# Designing a minibinder against an Erythrobacteraceae integron protein

Our target is an integron protein from Erythrobacteraceae, possibly a single domain of it.

Target sequence: MLAACSQPQEDNAPADTAPVAAPAETVAPAPAAYDGPIPKPIRIGGDGPDFDACSTFAEVAEYDAEGEDKPYVHDAPSTSTKSRDILAAGQGVQICTSENGMSGIVYPGEDQTAADCGTAGPAATEENYTGPCRSGWVEKRFLETIAG

Starting minibinder: QSFYERLFRYILQFLESLLENGLISYDFYQYMEQQIQRVLADPHNEKRMRRLIRKFASFLRMFRRRHQ

Predicted structure:
Amino acid sequence: MLAACSQPQEDNAPADTAPVAAPAETVAPAPAAYDGPIPKPIRIGGDGPDFDACSTFAEVAEYDAEGEDKPYVHDAPSTSTKSRDILAAGQGVQICTSENGMSGIVYPGEDQTAADCGTAGPAATEENYTGPCRSGWVEKRFLETIAG
Amino acid sequence: QSFYERLFRYILQFLESLLENGLISYDFYQYMEQQIQRVLADPHNEKRMRRLIRKFASFLRMFRRRHQ
Repeated sequence: MLAACSQPQEDNAPADTAPVAAPAETVAPAPAAYDGPIPKPIRIGGDGPDFDACSTFAEVAEYDAEGEDKPYVHDAPSTSTKSRDILAAGQGVQICTSENGMSGIVYPGEDQTAADCGTAGPAATEENYTGPCRSGWVEKRFLETIAG
Repeated sequence: QSFYERLFRYILQFLESLLENGLISYDFYQYMEQQIQRVLADPHNEKRMRRLIRKFASFLRMFRRRHQ
């Protein structure tokens, strides 16, 4: 992590001799700007009909619930797209696909169990998830793989 | 065939014990139980069986890291 602090007042700085040069460029190209469909459906069944439609079970890691950095579930694999949900710490999700540093997940909503999602069994073909559970895109860093 | 049935039964009992001791979630237990039942329902599908064994091994590696 780079410290972008107003640093060094330290020591022999001729503090005034560094006029504002070319501005510190904060416009670095974001890796992989997303330009695909919004919303982007979650693809399931990519491993074929012999296997579970979503390959991995994960749980949401602990995070500061009072902060702004939360496991938002987005409409597409970009944090600039609308969020549809916020996951709770410890919540189980199934990871079905991955894109742009984000996991495409399926998970139960209220009055549902993971079994209701249908993703622990196979899909006949690779397809968009259209089942009854919630789905969307969450940054991978919030997920801890439990079995995959 | 009956060897693999015993193996997966032992795995399920082990997972039940972890669940009872609060070491795994009910959602994860249920997820693994469904996987086991699918393998047992079609025991000649060796690919599915091997994938489940690998998935359980993946769990054991995570479990050891979490509880070291």

Every structure and outcome here is a prediction, and none has been tested by experiment.

## 1. Binder position 51

We begin with R to H at position 51, in the binder's third helix, and the edit is computed to be neutral. Histidine stays against the target's F51 but gives up arginine's salt bridge to target D47, which seems dispensable here. We keep the starting design.

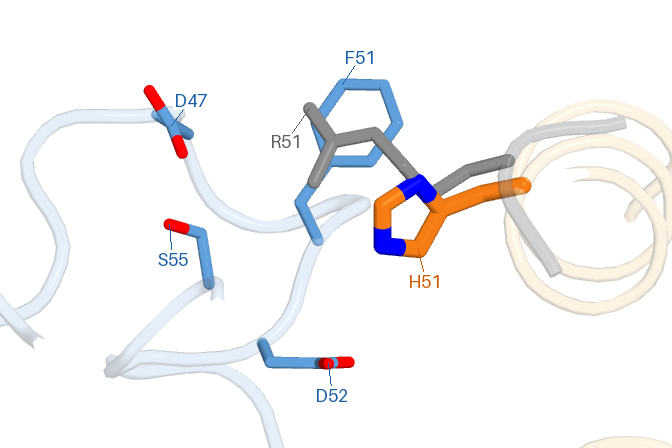
R to H at position 51 near target D47 and F51, with the old side chain gray, the new one orange and target residues blue. These views use one predicted model apiece and draw its polar contacts as dashes; only those that persist from model to model count as bonds in the text.

## 2. Binder position 48

Next comes R to F at position 48, in the same helix. This is computed to be favorable. Arginine offered a hydrogen bond to the backbone of target D50, whereas phenylalanine lies across target D50, F51, D52 and P122. A broad ring plausibly suits these loops by covering more surface. We carry F48 forward.

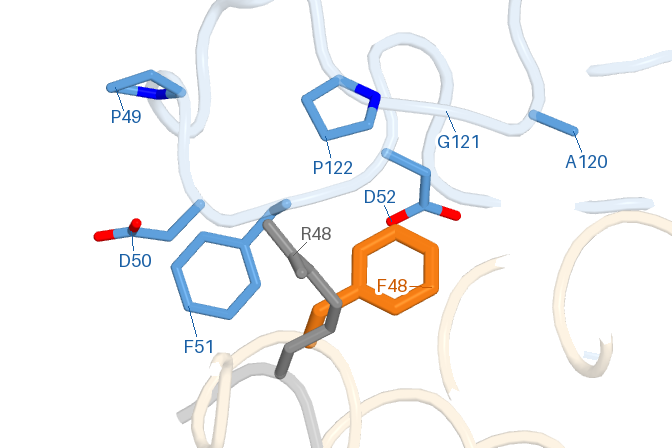
R to F at position 48, with target D50, F51, D52 and P122.

## 3. Binder positions 28, 51 and 66

Now take F to D at position 28, R to H at 51 and R to E at 66. The combination is computed to be strongly unfavorable, and no reliable complex emerges. Binder F28 had covered the target's nonpolar F57, I146 and A147, while R66 paired with target E59 and E144. Acids look ill suited to both places, though we cannot apportion blame.

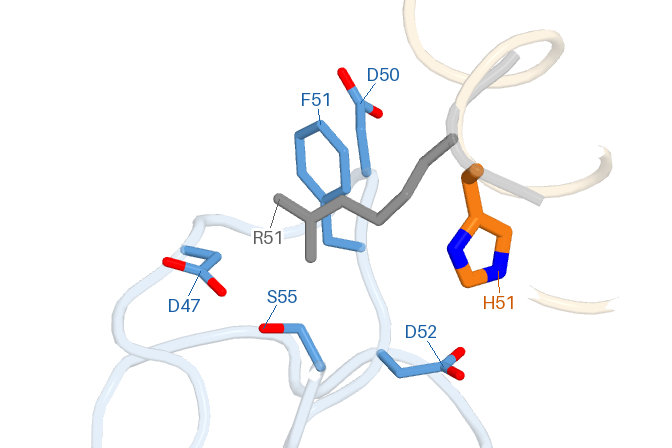
R to H at position 51, with target D47, F51 and D52.

## 4. Binder positions 28, 30 and 31

In the second helix, we try F to D at position 28, Q to Y at 30 and Y to Q at 31. Again the set is computed to be strongly unfavorable, with the binder's placement uncertain. Binder Q30 had touched target T113, and both F28 and Y31 had leaned against target F57. Removing those rings together is a likely cause.

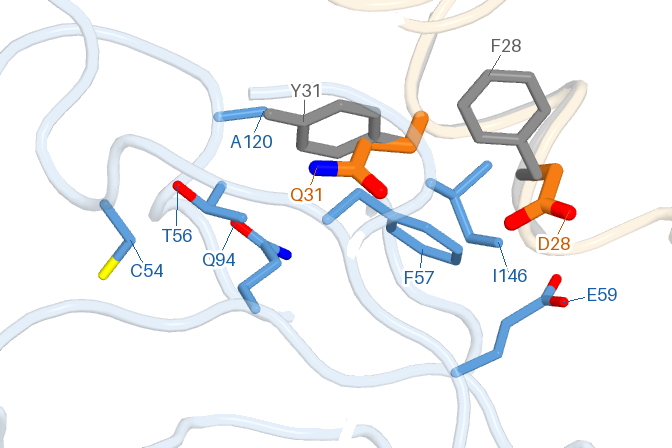
Y to Q at position 31 and F to D at 28, overlaid on the earlier pose near target F57, Q94 and I146.

## 5. Binder positions 31, 47 and 55

Here we combine Y to F at position 31, K to H at 47 and K to D at 55, which is computed to be highly unfavorable. The binder shifts, and its ring at 31 keeps target F57 but loses Q94 and A120. The lysines' salt bridges to target D50 and D52 disappear, although binder H47 hydrogen-bonds there. Losing positive charge beside this acidic loop may contribute.

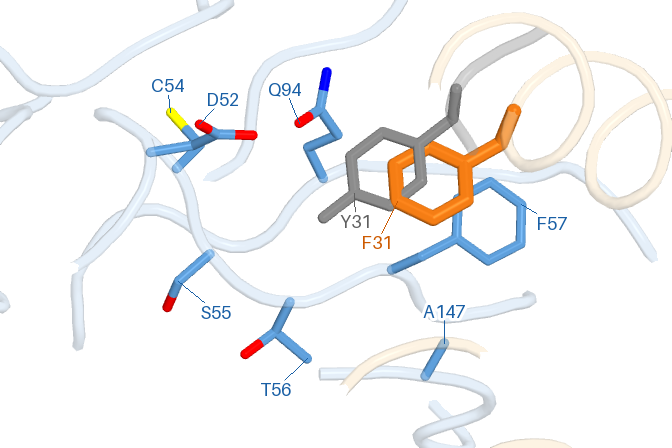
Y to F at position 31, with target F57 and Q94.

## 6. Binder position 50

A lone edit, R to I at position 50 in the third helix, is computed to be unfavorable. Neither side chain touches the target consistently. Binder K47 loses contact with target F51, but the contacts offer no clear explanation.

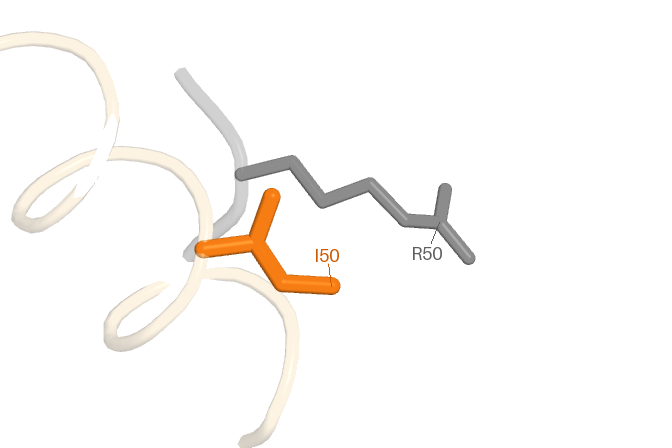
R to I at position 50, with no target residue close enough to draw.

## 7. Binder positions 47, 48 and 59

What about K to L at position 47, F to A at 48 and F to D at 59? Together they are computed to be very unfavorable, leaving no trustworthy binding arrangement. They remove a salt bridge to target D50, strip the ring from beside target F51 and put a charge where phenylalanine met target I146. Any of these could matter.

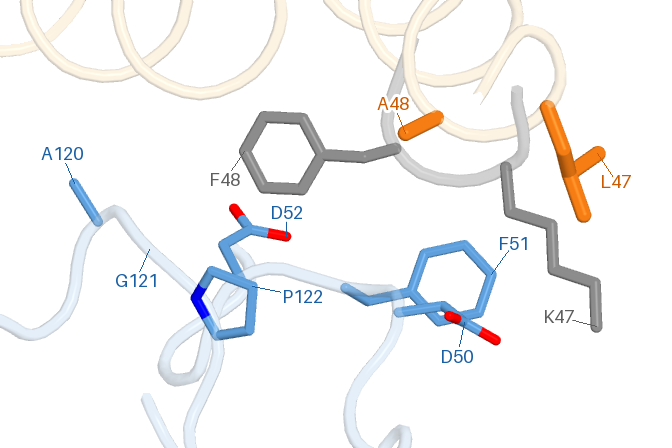
F to A at position 48 and K to L at 47, overlaid on the earlier pose near target D50, F51 and P122.

## 8. Binder positions 28, 51 and 66

We return with F to Y at position 28, R to E at 51 and R to Q at 66. The result is computed to be strongly unfavorable. Tyrosine retains target F57 and I146, though not A147. Binder E51 trades salt bridges with target D47 and D52 for a position close to D52's like charge, and binder Q66 lets go of target E59 and E144. Poorer charge matching is a reasonable suspect.

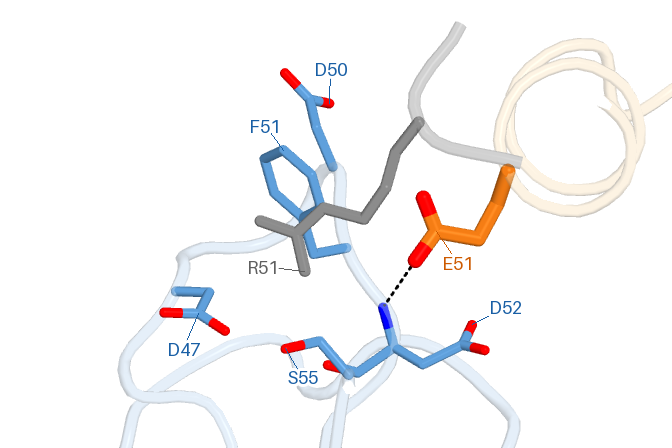
R to E at position 51, with target D47, F51 and D52.

## 9. Binder position 35

Shortening a side chain in the second helix, Q to N at position 35, is computed to be unfavorable. Asparagine still touches target A120, but the hydrogen bonds to that residue's backbone and to target D52 are gone. In this setting, the shorter amide probably lacks the reach.

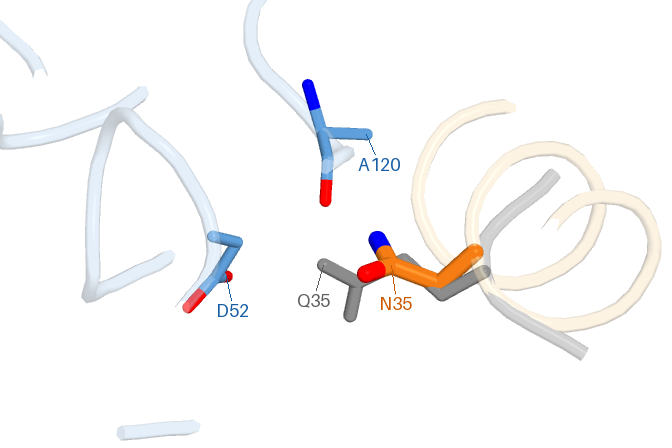
Q to N at position 35, with target D52 and A120.

## 10. Binder position 62

For M to R at position 62, late in the third helix, the computed effect is neutral. Arginine keeps methionine's contact with target I146, presumably through its hydrocarbon stem, and adds T145. The best design so far remains the one from trial 2.

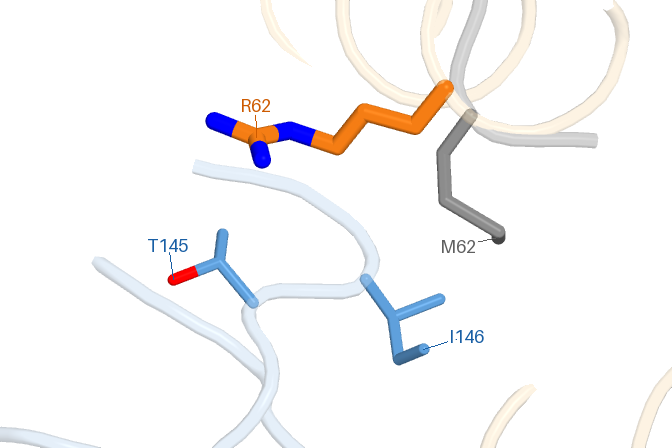
M to R at position 62, with target T145 and I146.

## 11. Binder position 25

In the loop before the second helix, S to Y at position 25 is computed to be strongly unfavorable. Serine hydrogen-bonded to target E59, while tyrosine only rests against target E59 and G90. Contacts along the second helix also rearrange, suggesting that the bulky ring disturbs how it sits.

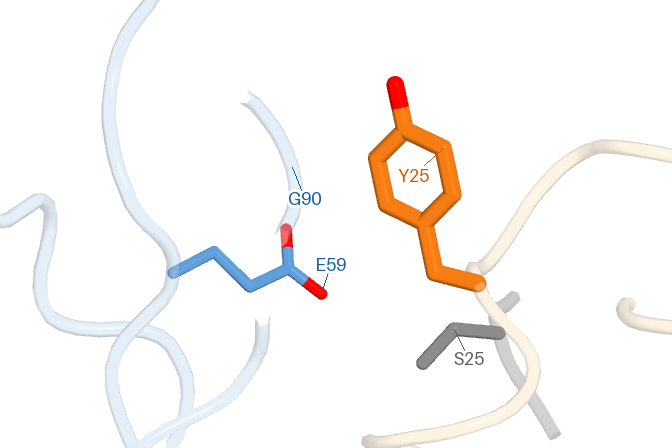
S to Y at position 25, with target E59 and G90.

## 12. Binder position 28

On its own, F to P at position 28 is computed to be unfavorable. Proline touches target F57 but loses I146 and A147. We can infer that this nonpolar patch prefers a larger side chain, and proline may also strain the helix.

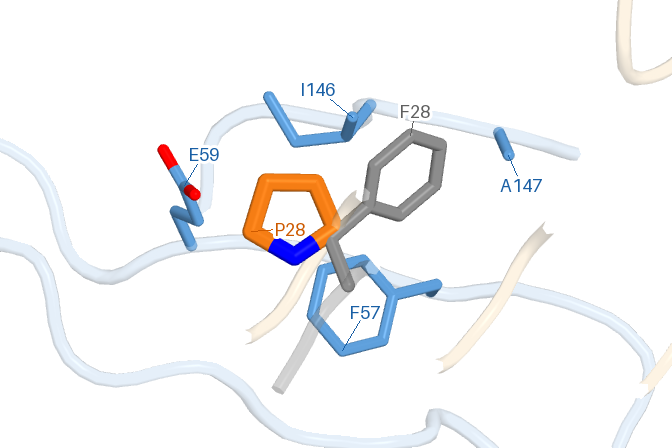
F to P at position 28, with target F57, I146 and A147.

## 13. Binder positions 35, 38 and 62

Now consider Q to R at position 35, R to Y at 38 and M to V at 62. This set is computed to be favorable. Binder R35 forms a salt bridge with target D52 and hydrogen-bonds to target Q94 and the backbones of C54 and T119. Binder Y38 inherits the contact with target G121 and P122, and V62 the one with target I146. Arginine's long reach into a polar site is an appealing explanation, but no edit is isolated. All three are carried forward.

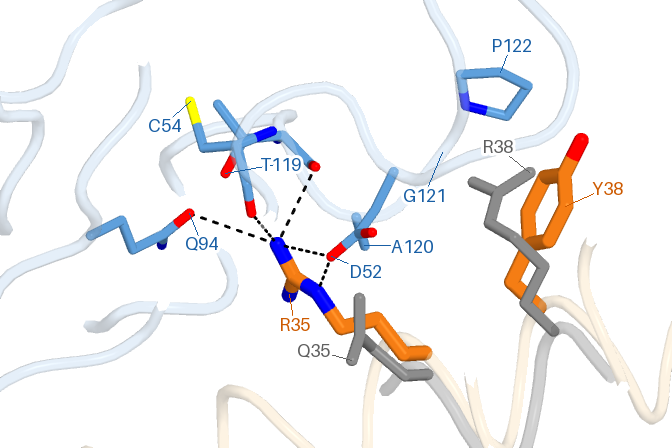
Q to R at position 35 and R to Y at 38, with target D52, Q94, T119 and P122.

## 14. Binder positions 5, 30 and 51

From there, E to Q at position 5, Q to N at 30 and R to H at 51 are computed to make little difference. Position 5 stays clear of the target. Binder N30 adds hydrogen bonds to target T113 and the backbone of A115, while H51 swaps the salt bridge to target D47 for a hydrogen bond to D52. We keep the best design so far.

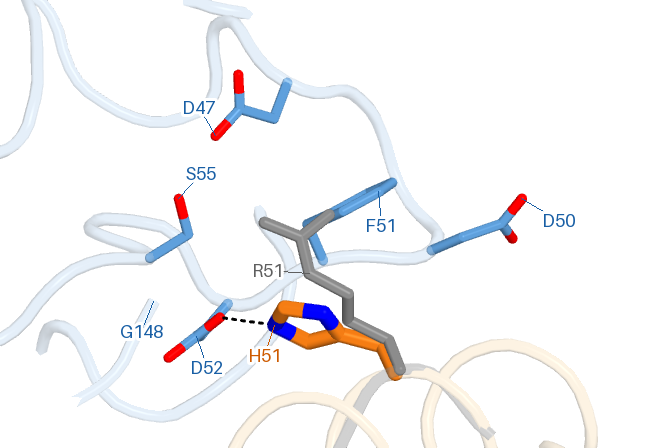
R to H at position 51, with target D47, F51 and D52.

## 15. Binder positions 34, 35 and 48

With Q to A at position 34, R to N at 35 and F to Y at 48, the computed outcome is about level. Alanine loses a hydrogen bond to the backbone of target A115, and asparagine loses arginine's polar network. However, binder N35 and Y48 both hydrogen-bond to the backbone of target G121, which may compensate. None is adopted.

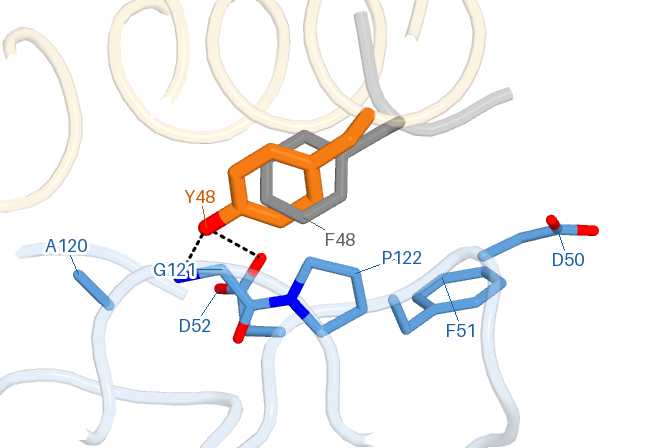
F to Y at position 48, with target F51, G121 and P122.

## 16. Binder position 63

Adding a hydroxyl, F to Y at position 63 in the third helix, is computed to be neutral. Neither ring has a lasting contact with the target, so there is probably little to gain, and phenylalanine stays.

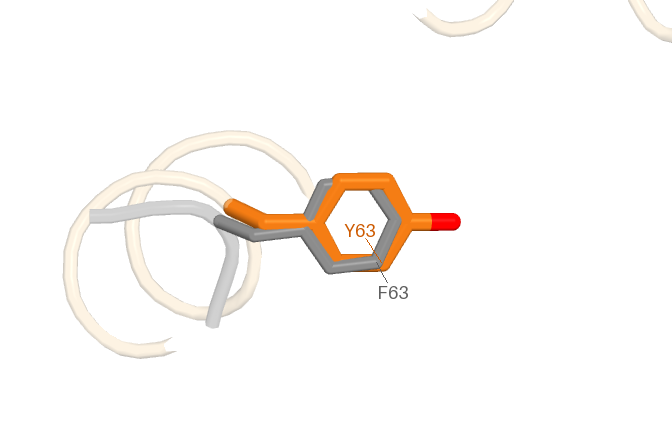
F to Y at position 63, with no target residue close enough to draw.

## 17. Binder positions 27, 34 and 48

We try D to E at position 27, Q to S at 34 and F to R at 48, and the set is computed to be roughly neutral. Binder E27 still meets target F57, and S34 touches target A115 without the hydrogen bond. Binder R48 leaves the ring's contacts for target P122 and the backbone of P49. The ring's advantage thus seems to depend on context. The best design so far stands.

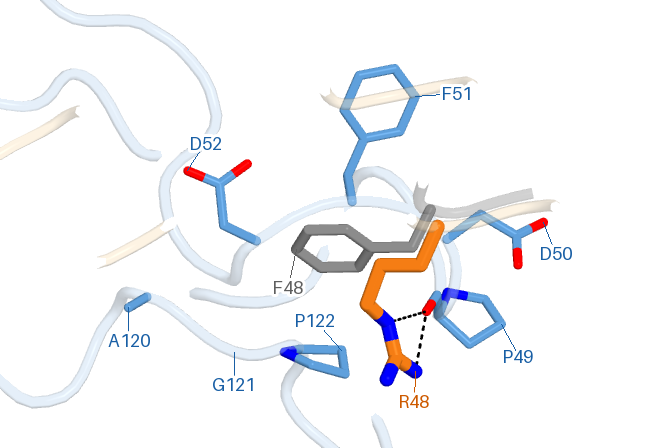
F to R at position 48, with target P49, F51 and P122.

## 18. Binder positions 27, 31 and 38

Take D to S at position 27, Y to R at 31 and Y to F at 38. These are computed to be strongly unfavorable, with no dependable docking. Binder D27 had touched target F57, and Y38 target G121 and P122. Binder Y31 had lain against target F57 and Q94 while hydrogen-bonding to D52 and the backbone from C54 to T56. Its loss is the likeliest cause, though untested alone.

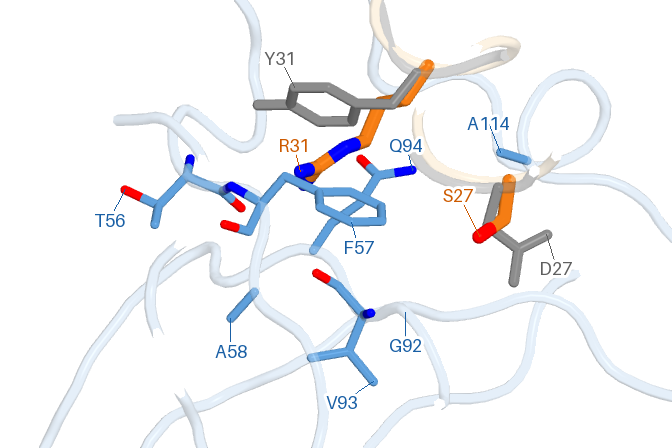
Y to R at position 31 and D to S at 27, overlaid on the earlier pose near target T56, F57 and Q94.

## What this target wants

The best design overall comes from trial 13. It carries R35, Y38, F48 and V62, and its confidently predicted interface is computed to be more favorable than the starting one.

Final minibinder: QSFYERLFRYILQFLESLLENGLISYDFYQYMEQRIQYVLADPHNEKFMRRLIRKFASFLRVFRRRHQ

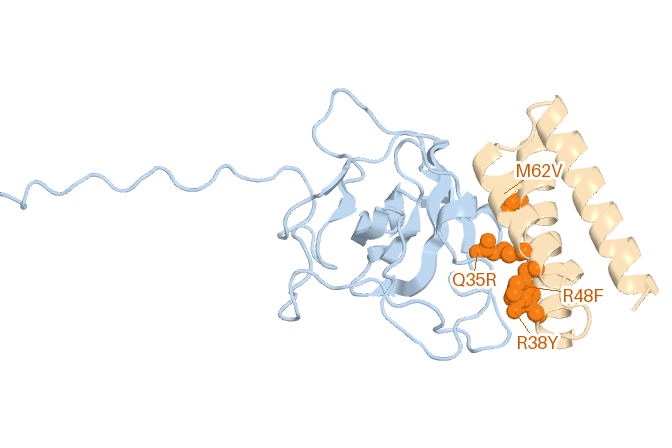
The final complex, with the target pale blue, the binder pale orange and side chains that differ from the start as orange spheres.

The predictions favor a binder whose second and third helices combine rings with positive charges. Keep binder F28 over target F57, I146 and A147, and Y31 beside target F57 and Q94, although Y31 was only ever replaced alongside other edits. At binder position 48, a ring suits the loop around target F51, and at 35, a long hydrogen-bonding side chain can reach target D52. Both preferences depend on the accompanying edits.

The modelled interface also pairs binder K47, K55 and R66 with target D50, D52 and the E59 and E144 pair, respectively. Binder position 51 accepts arginine or histidine, and 62 accepts varied side chains against target I146.

The predictions argue against acids facing those acidic sites or the nonpolar patch, proline at binder position 28 and a bulky ring at 25. They also favor keeping binder R50, a reminder that a residue can matter without touching the target.